# Stepwise mutation of a nanobody against a DUF234 domain-containing protein

The target is a DUF234 domain-containing protein from unclassified Methanosarcinales.

Target sequence (possibly one domain): MSNRFDRIGKWWHRDKEIDLVALNEKSREILFIECKWKDMSPGAAKRELGKLEEKSEHVLYDSNKKDFGLIAKSIDKKEDLRQAGYLVMDLSDFRSKIG

Starting nanobody, numbered sequentially along the chain: QVQLQESGGGLVQAGGSLRLSCAASGSIFAVLLMGWYRQAPGKQRELVAHSSSSGDTDYADSVKGRFTISRDNAKNTVYLQMNSLKPEDTAVYYCNALAFNRGEPIDFYWGQGTQVTVSS

All structures and effects on binding described here are computed predictions, not laboratory measurements.

Round 1. A30V enlarges a CDR1 alanine that only grazes target L20. The mutation is computed to be favorable, and this design becomes the incumbent, the basis for subsequent mutations. V30 rests against target I8, G9 and L20, probably filling a nonpolar space that alanine leaves open. Binder I28 replaces F29 against target I8, and binder F100 reaches target F5.

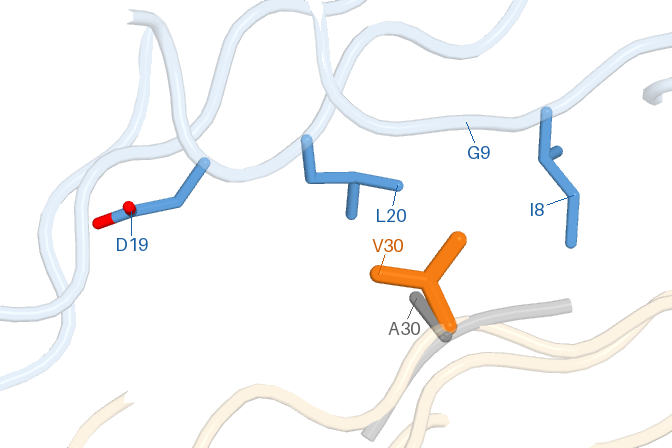
A30V beside target I8, G9, D19 and L20, with the old side chain gray, the new one orange and target residues blue. The close-ups each come from a single predicted structure, whose polar contacts are dashed; the discussion ignores those that don't recur across predictions.

Round 2. F29M replaces a CDR1 ring that now just brushes target I8. The change is predicted to be harmless but no improvement, so the incumbent stays. M29 finds no lasting partner, while the binder gains contacts with target N3 and loses some with target I98. The ring itself appears dispensable.

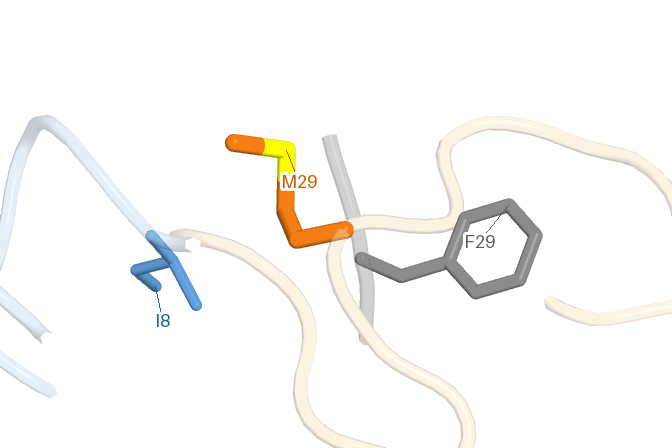
F29M near target I8.

Round 3. V30A shortens the valine lying against target I8, G9 and L20, while S54G removes a CDR2 serine hydrogen-bonded to the target C35 backbone. The result is a large predicted loss. A30 scarcely reaches the target, and the G54 backbone bonds to target D19. Undoing the valine's packing probably contributes, although the two effects are not separated.

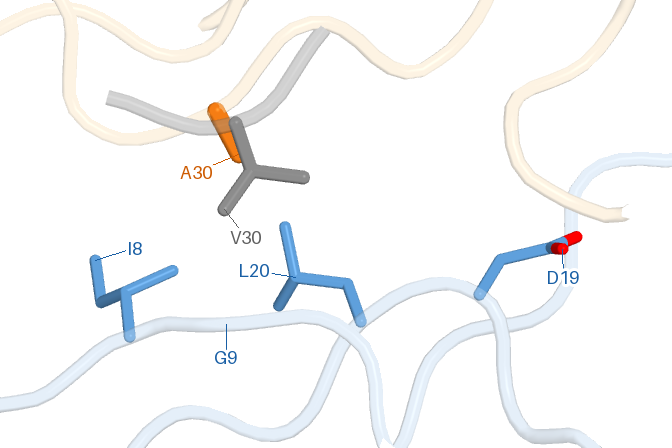
V30A with target I8, G9, D19 and L20.

Round 4. The same V30A reversal accompanies E104Q, at a CDR3 glutamate that skims target S2. Together they are computed to be unfavorable. Binder Q104 and N101 make backbone hydrogen bonds to target N3, but these apparently cannot replace the packing surrendered at position 30.

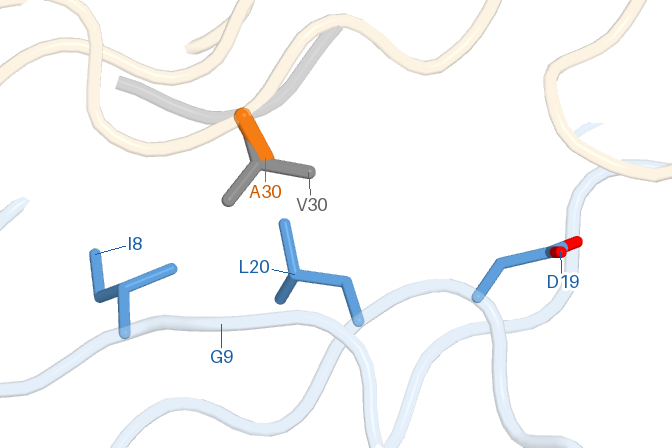
V30A facing target I8, G9, D19 and L20.

Round 5. S53Y replaces a CDR2 serine hydrogen-bonded to target D19, and L98M alters a CDR3 leucine seated on target I71 and F94. The pair is predicted to be harmful. M98 keeps both partners, whereas Y53 holds none, and binder L32 also leaves target D19. Losing a small hydrogen-bond donor beside this carboxylate is a plausible cause, though methionine may share the blame.

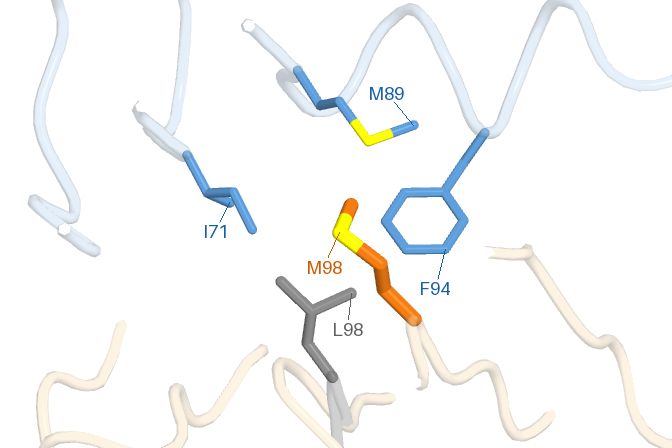
L98M with target I71, M89 and F94.

Round 6. L32V trims a CDR1 leucine contacting target D19 and C35, and I106Y enlarges a CDR3 isoleucine contacting target I71. A predicted loss follows. V32 hardly reaches target C35, and Y106 lies instead against target L87, M89 and F94. New backbone hydrogen bonds from binder R102 to target R4 and F5 seem not to compensate for the original packing.

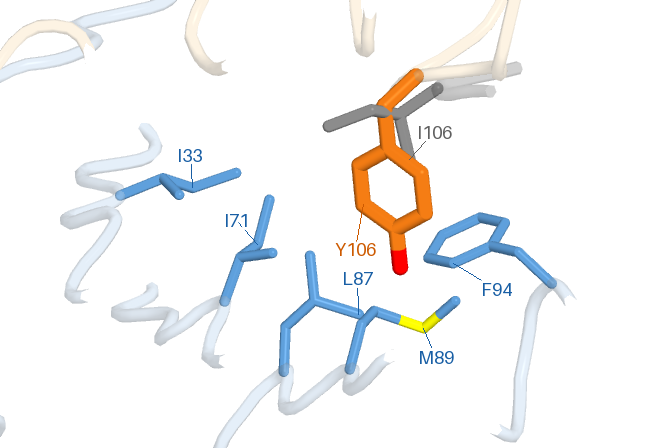
I106Y among target I33, I71, L87, M89 and F94.

Round 7. In CDR1, V30Y replaces the valine on target I8, G9 and L20, and L33I reshapes a leucine on target W37. The combination is computed to be strongly unfavorable. Y30 retains target I8 and L20 and bonds to the D19 backbone, while I33 meets target C35 and W37. Binder S53, however, loses its bond to target D19, perhaps because the tyrosine crowds that region.

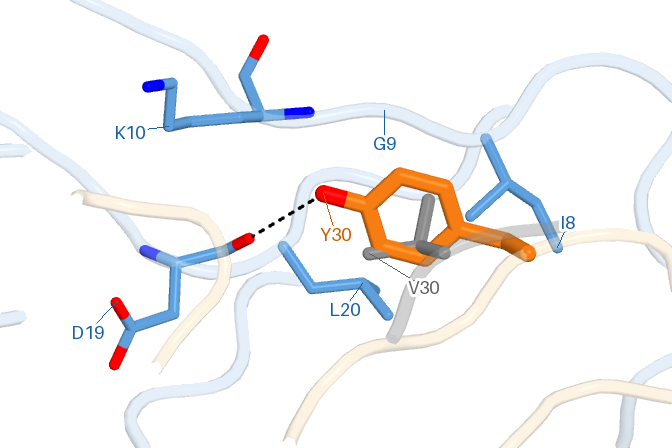
V30Y with target I8, G9, K10, D19 and L20.

Round 8. F29I changes the ring at the edge of target I8, and L32I changes the leucine against target D19 and C35. The predicted loss is large. I29 engages target I8, and I32 contacts target L20 and C35, while binder I28, V30 and F100 each lose a partner. Branching close to the backbone may shift CDR1 out of its earlier fit.

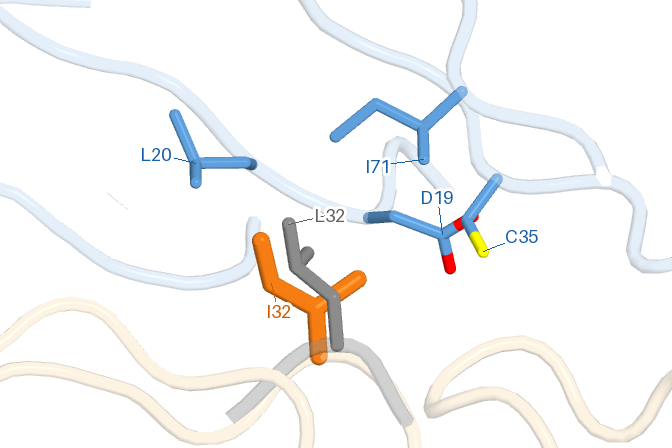
L32I with target D19, L20, C35 and I71.

Round 9. R102Y replaces a CDR3 arginine in marginal contact with target F5, D6 and I8. Predicted binding is essentially unchanged, and the A30V design remains the incumbent. Y102 lies against target F5 and D6, and neighboring binder residues engage target N3. Why these added contacts bring no benefit is unclear.

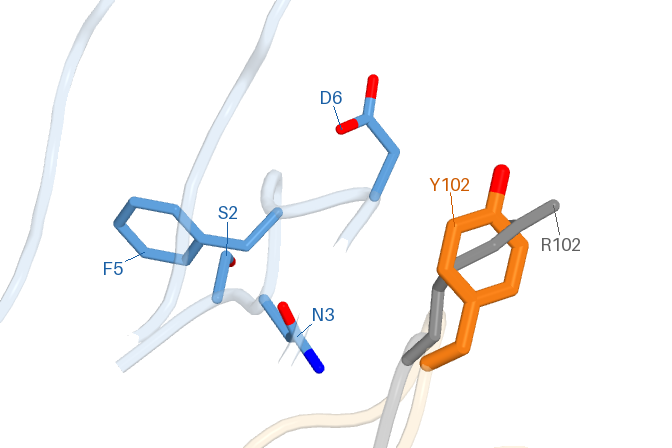
R102Y with target S2, N3, F5 and D6.

Round 10. S54D replaces the serine bonded to the target C35 backbone, and L98H replaces the leucine on target I71 and F94. These mutations are predicted to be very harmful. The binder can no longer be placed reliably, so its new contacts are unknown. An added negative charge near target D19 or a polar ring on a hydrophobic surface could be responsible.

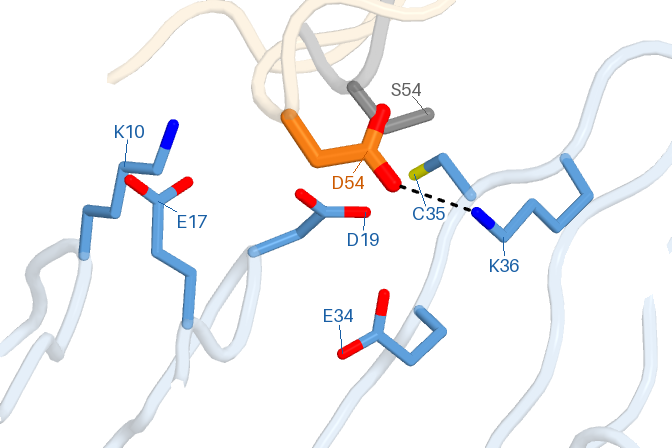
S54D with target K10, E17, D19, E34, C35 and K36.

Round 11. S52K lengthens a CDR2 serine that lightly touches target C35 and W37, while L98F enlarges the leucine on target I71 and F94. This is computed to be highly unfavorable. No trustworthy binding geometry emerges, and one possibility is that either larger side chain exceeds the available space.

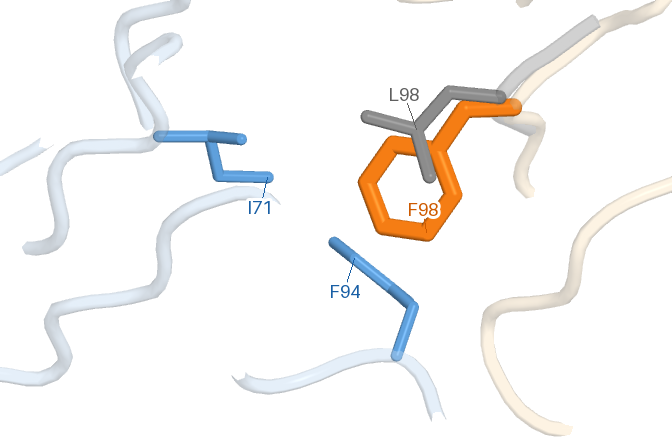
L98F, with the variant overlaid on the earlier design's pose, beside target I71 and F94.

Round 12. S52A removes the hydroxyl from that same serine beside target C35 and W37. The computed effect is neutral, leaving the incumbent in place. A52 only grazes target W37 and other contacts persist, suggesting that the hydroxyl contributes little.

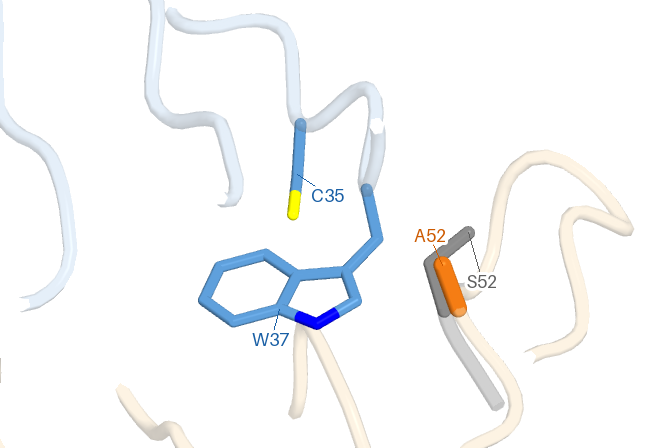
S52A with target C35 and W37.

Round 13. S54G removes the serine bonded to the target C35 backbone, and R102L replaces the arginine loosely adjoining target F5, D6 and I8. The pair yields a predicted gain, and both mutations enter the incumbent. G54 just brushes target D19, while L102 settles along target D6, R7 and I8. A compact nonpolar side chain may suit this strand better than arginine, which shares the charge of target R7, but neither mutation is tested alone.

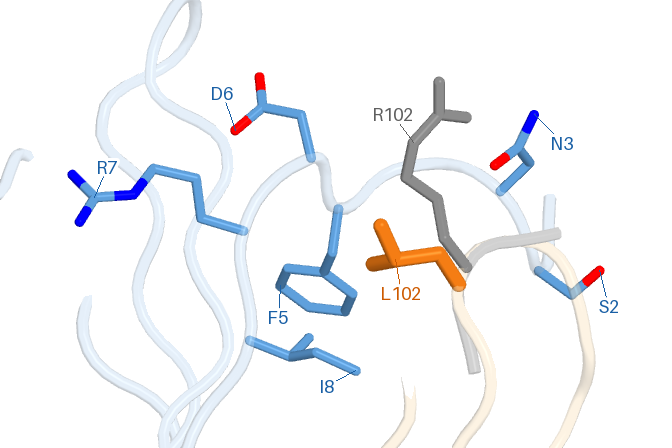
R102L with target S2, N3, F5, D6, R7 and I8.

Round 14. S52V enlarges the serine bordering target C35 and W37, and E104L replaces a glutamate that now has no stable partner. The variant is computed to be unfavorable. L104 skims target N3, while V52 presses on target W37. Binder D56, in CDR2, loses its packing and hydrogen bond with that tryptophan, so valine may displace a more useful interaction.

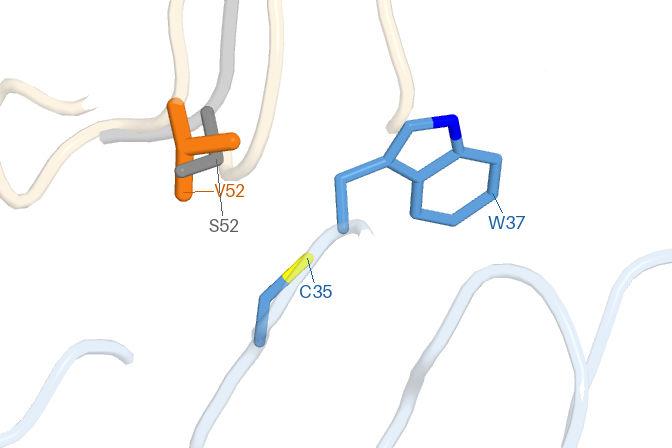
S52V with target C35 and W37.

Round 15. F29K puts a positive charge in place of the ring at the margin of target I8. This single mutation brings a large predicted loss. K29 lies against target I8, binder I28 leaves it, and binder D56 detaches from target W37. Since methionine is tolerated in round 2, charge beside a nonpolar surface is a likelier problem than the missing ring.

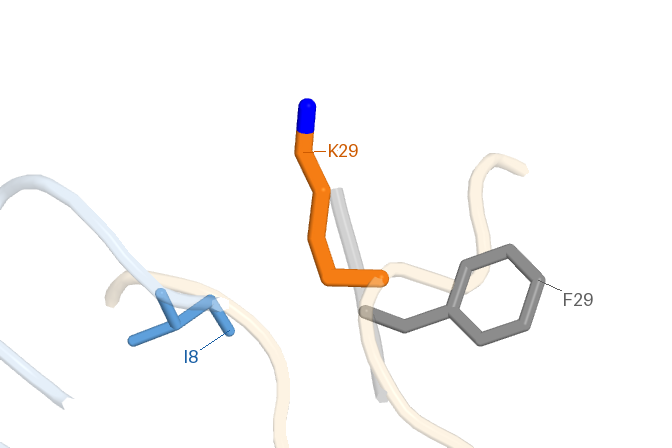
F29K near target I8.

Round 16. E104N and P105R alter adjacent CDR3 residues, neither in sustained contact with the target. They are predicted to be harmful. N104 grazes target N3, R105 finds no partner, and binder D56 loses its packing against target W37. The local contacts do not explain the result, though removing proline might loosen the loop.

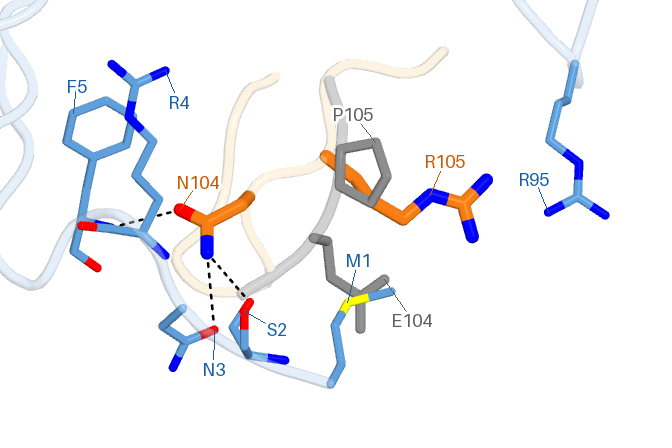
E104N and P105R with target M1 through F5 and R95.

Round 17. L32M replaces the leucine on target D19 and C35, and I106T replaces the isoleucine now contacting target I71 and F94. The outcome is a predicted loss. M32 contacts target L20, C35 and I71, whereas T106 nearly loses both partners. The smaller, polar threonine probably covers this hydrophobic patch poorly, although the shift at position 32 may also matter.

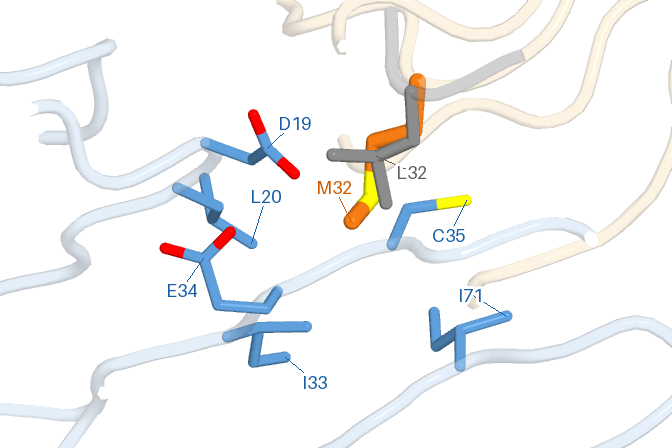
L32M with target D19, L20, I33, E34, C35 and I71.

Round 18. I28D makes a CDR1 residue on target I8 acidic, and I106L moves the branch of the side chain on target I71 and F94. The pair is predicted to be helpful and joins the incumbent. D28 hardly contacts target I8, and L106 keeps the same partners, so contacts alone do not explain the gain. Leucine may fit more comfortably, or aspartate may suit a position near the interface rim.

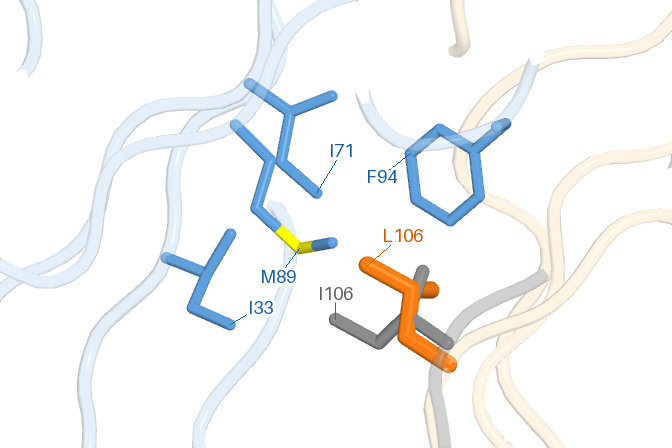
I106L with target I33, I71, M89 and F94.

Round 19. D28N neutralizes the aspartate at the fringe of target I8, and S52F replaces the serine that skirts target C35 and W37. The combination is computed to be strongly unfavorable, and the incumbent stands. N28 stays peripheral, while F52 lies on target K36 and W37. Binder D56 loses its hold on target W37, again suggesting crowding, although the lost charge could contribute.

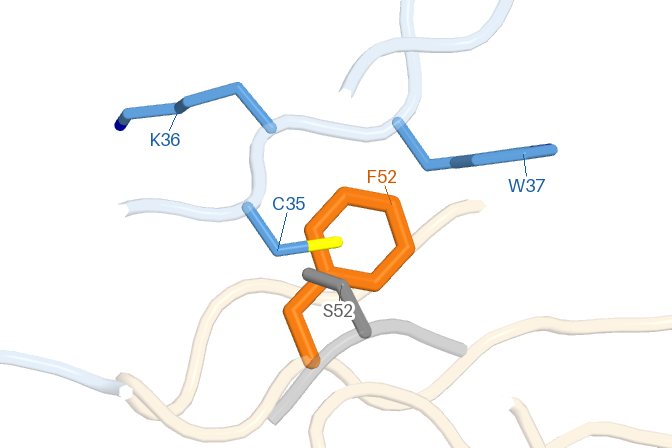
S52F with target C35, K36 and W37.

The best design is that of round 18, carrying I28D, A30V, S54G, R102L and I106L. It shows a large predicted gain over the start, with a confidently modelled interface.

Final sequence: QVQLQESGGGLVQAGGSLRLSCAASGSDFVVLLMGWYRQAPGKQRELVAHSSSGGDTDYADSVKGRFTISRDNAKNTVYLQMNSLKPEDTAVYYCNALAFNLGEPLDFYWGQGTQVTVSS

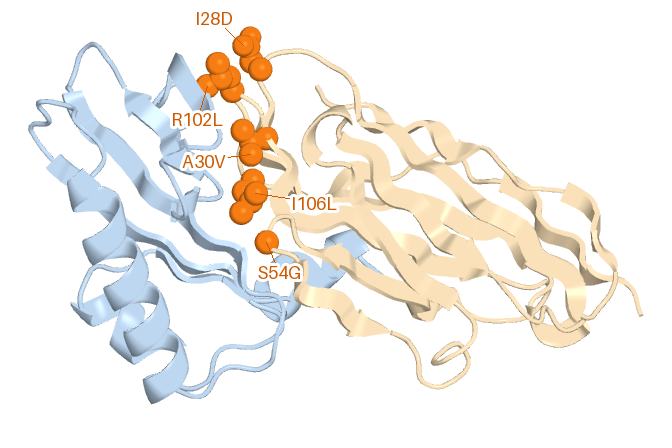
The final complex, with the target pale blue, the binder pale orange and side chains that differ from the start as orange spheres.

The predictions favor a binder that covers two nonpolar target surfaces with well-fitted side chains. Binder V30, F100 and L102 cover the region around target F5, I8 and L20, with valine at position 30 the only gain traced to a single mutation. Binder L98, L106 and F108, with framework Y37 and W110, cover target I71, F94 and I98. Binder L32 meets target C35 and D19, while binder L33 and H50 lie against target W37.

Polar contacts complete the modelled interface. Binder S53 hydrogen-bonds to target D19, and binder H50 and D56 to target W37. Binder D58 and D107 form salt bridges with target K73 and K97, respectively, although no mutation tests their importance.

The predictions also favor a small residue at binder position 52 and leucine at 32, 98 and 106. They disfavor lysine at 29, alanine or tyrosine at 30, and bulk at 52 or 53, though most of this evidence comes from paired mutations. Added contacts tend not to improve predicted binding when they displace existing ones around target D19 and W37.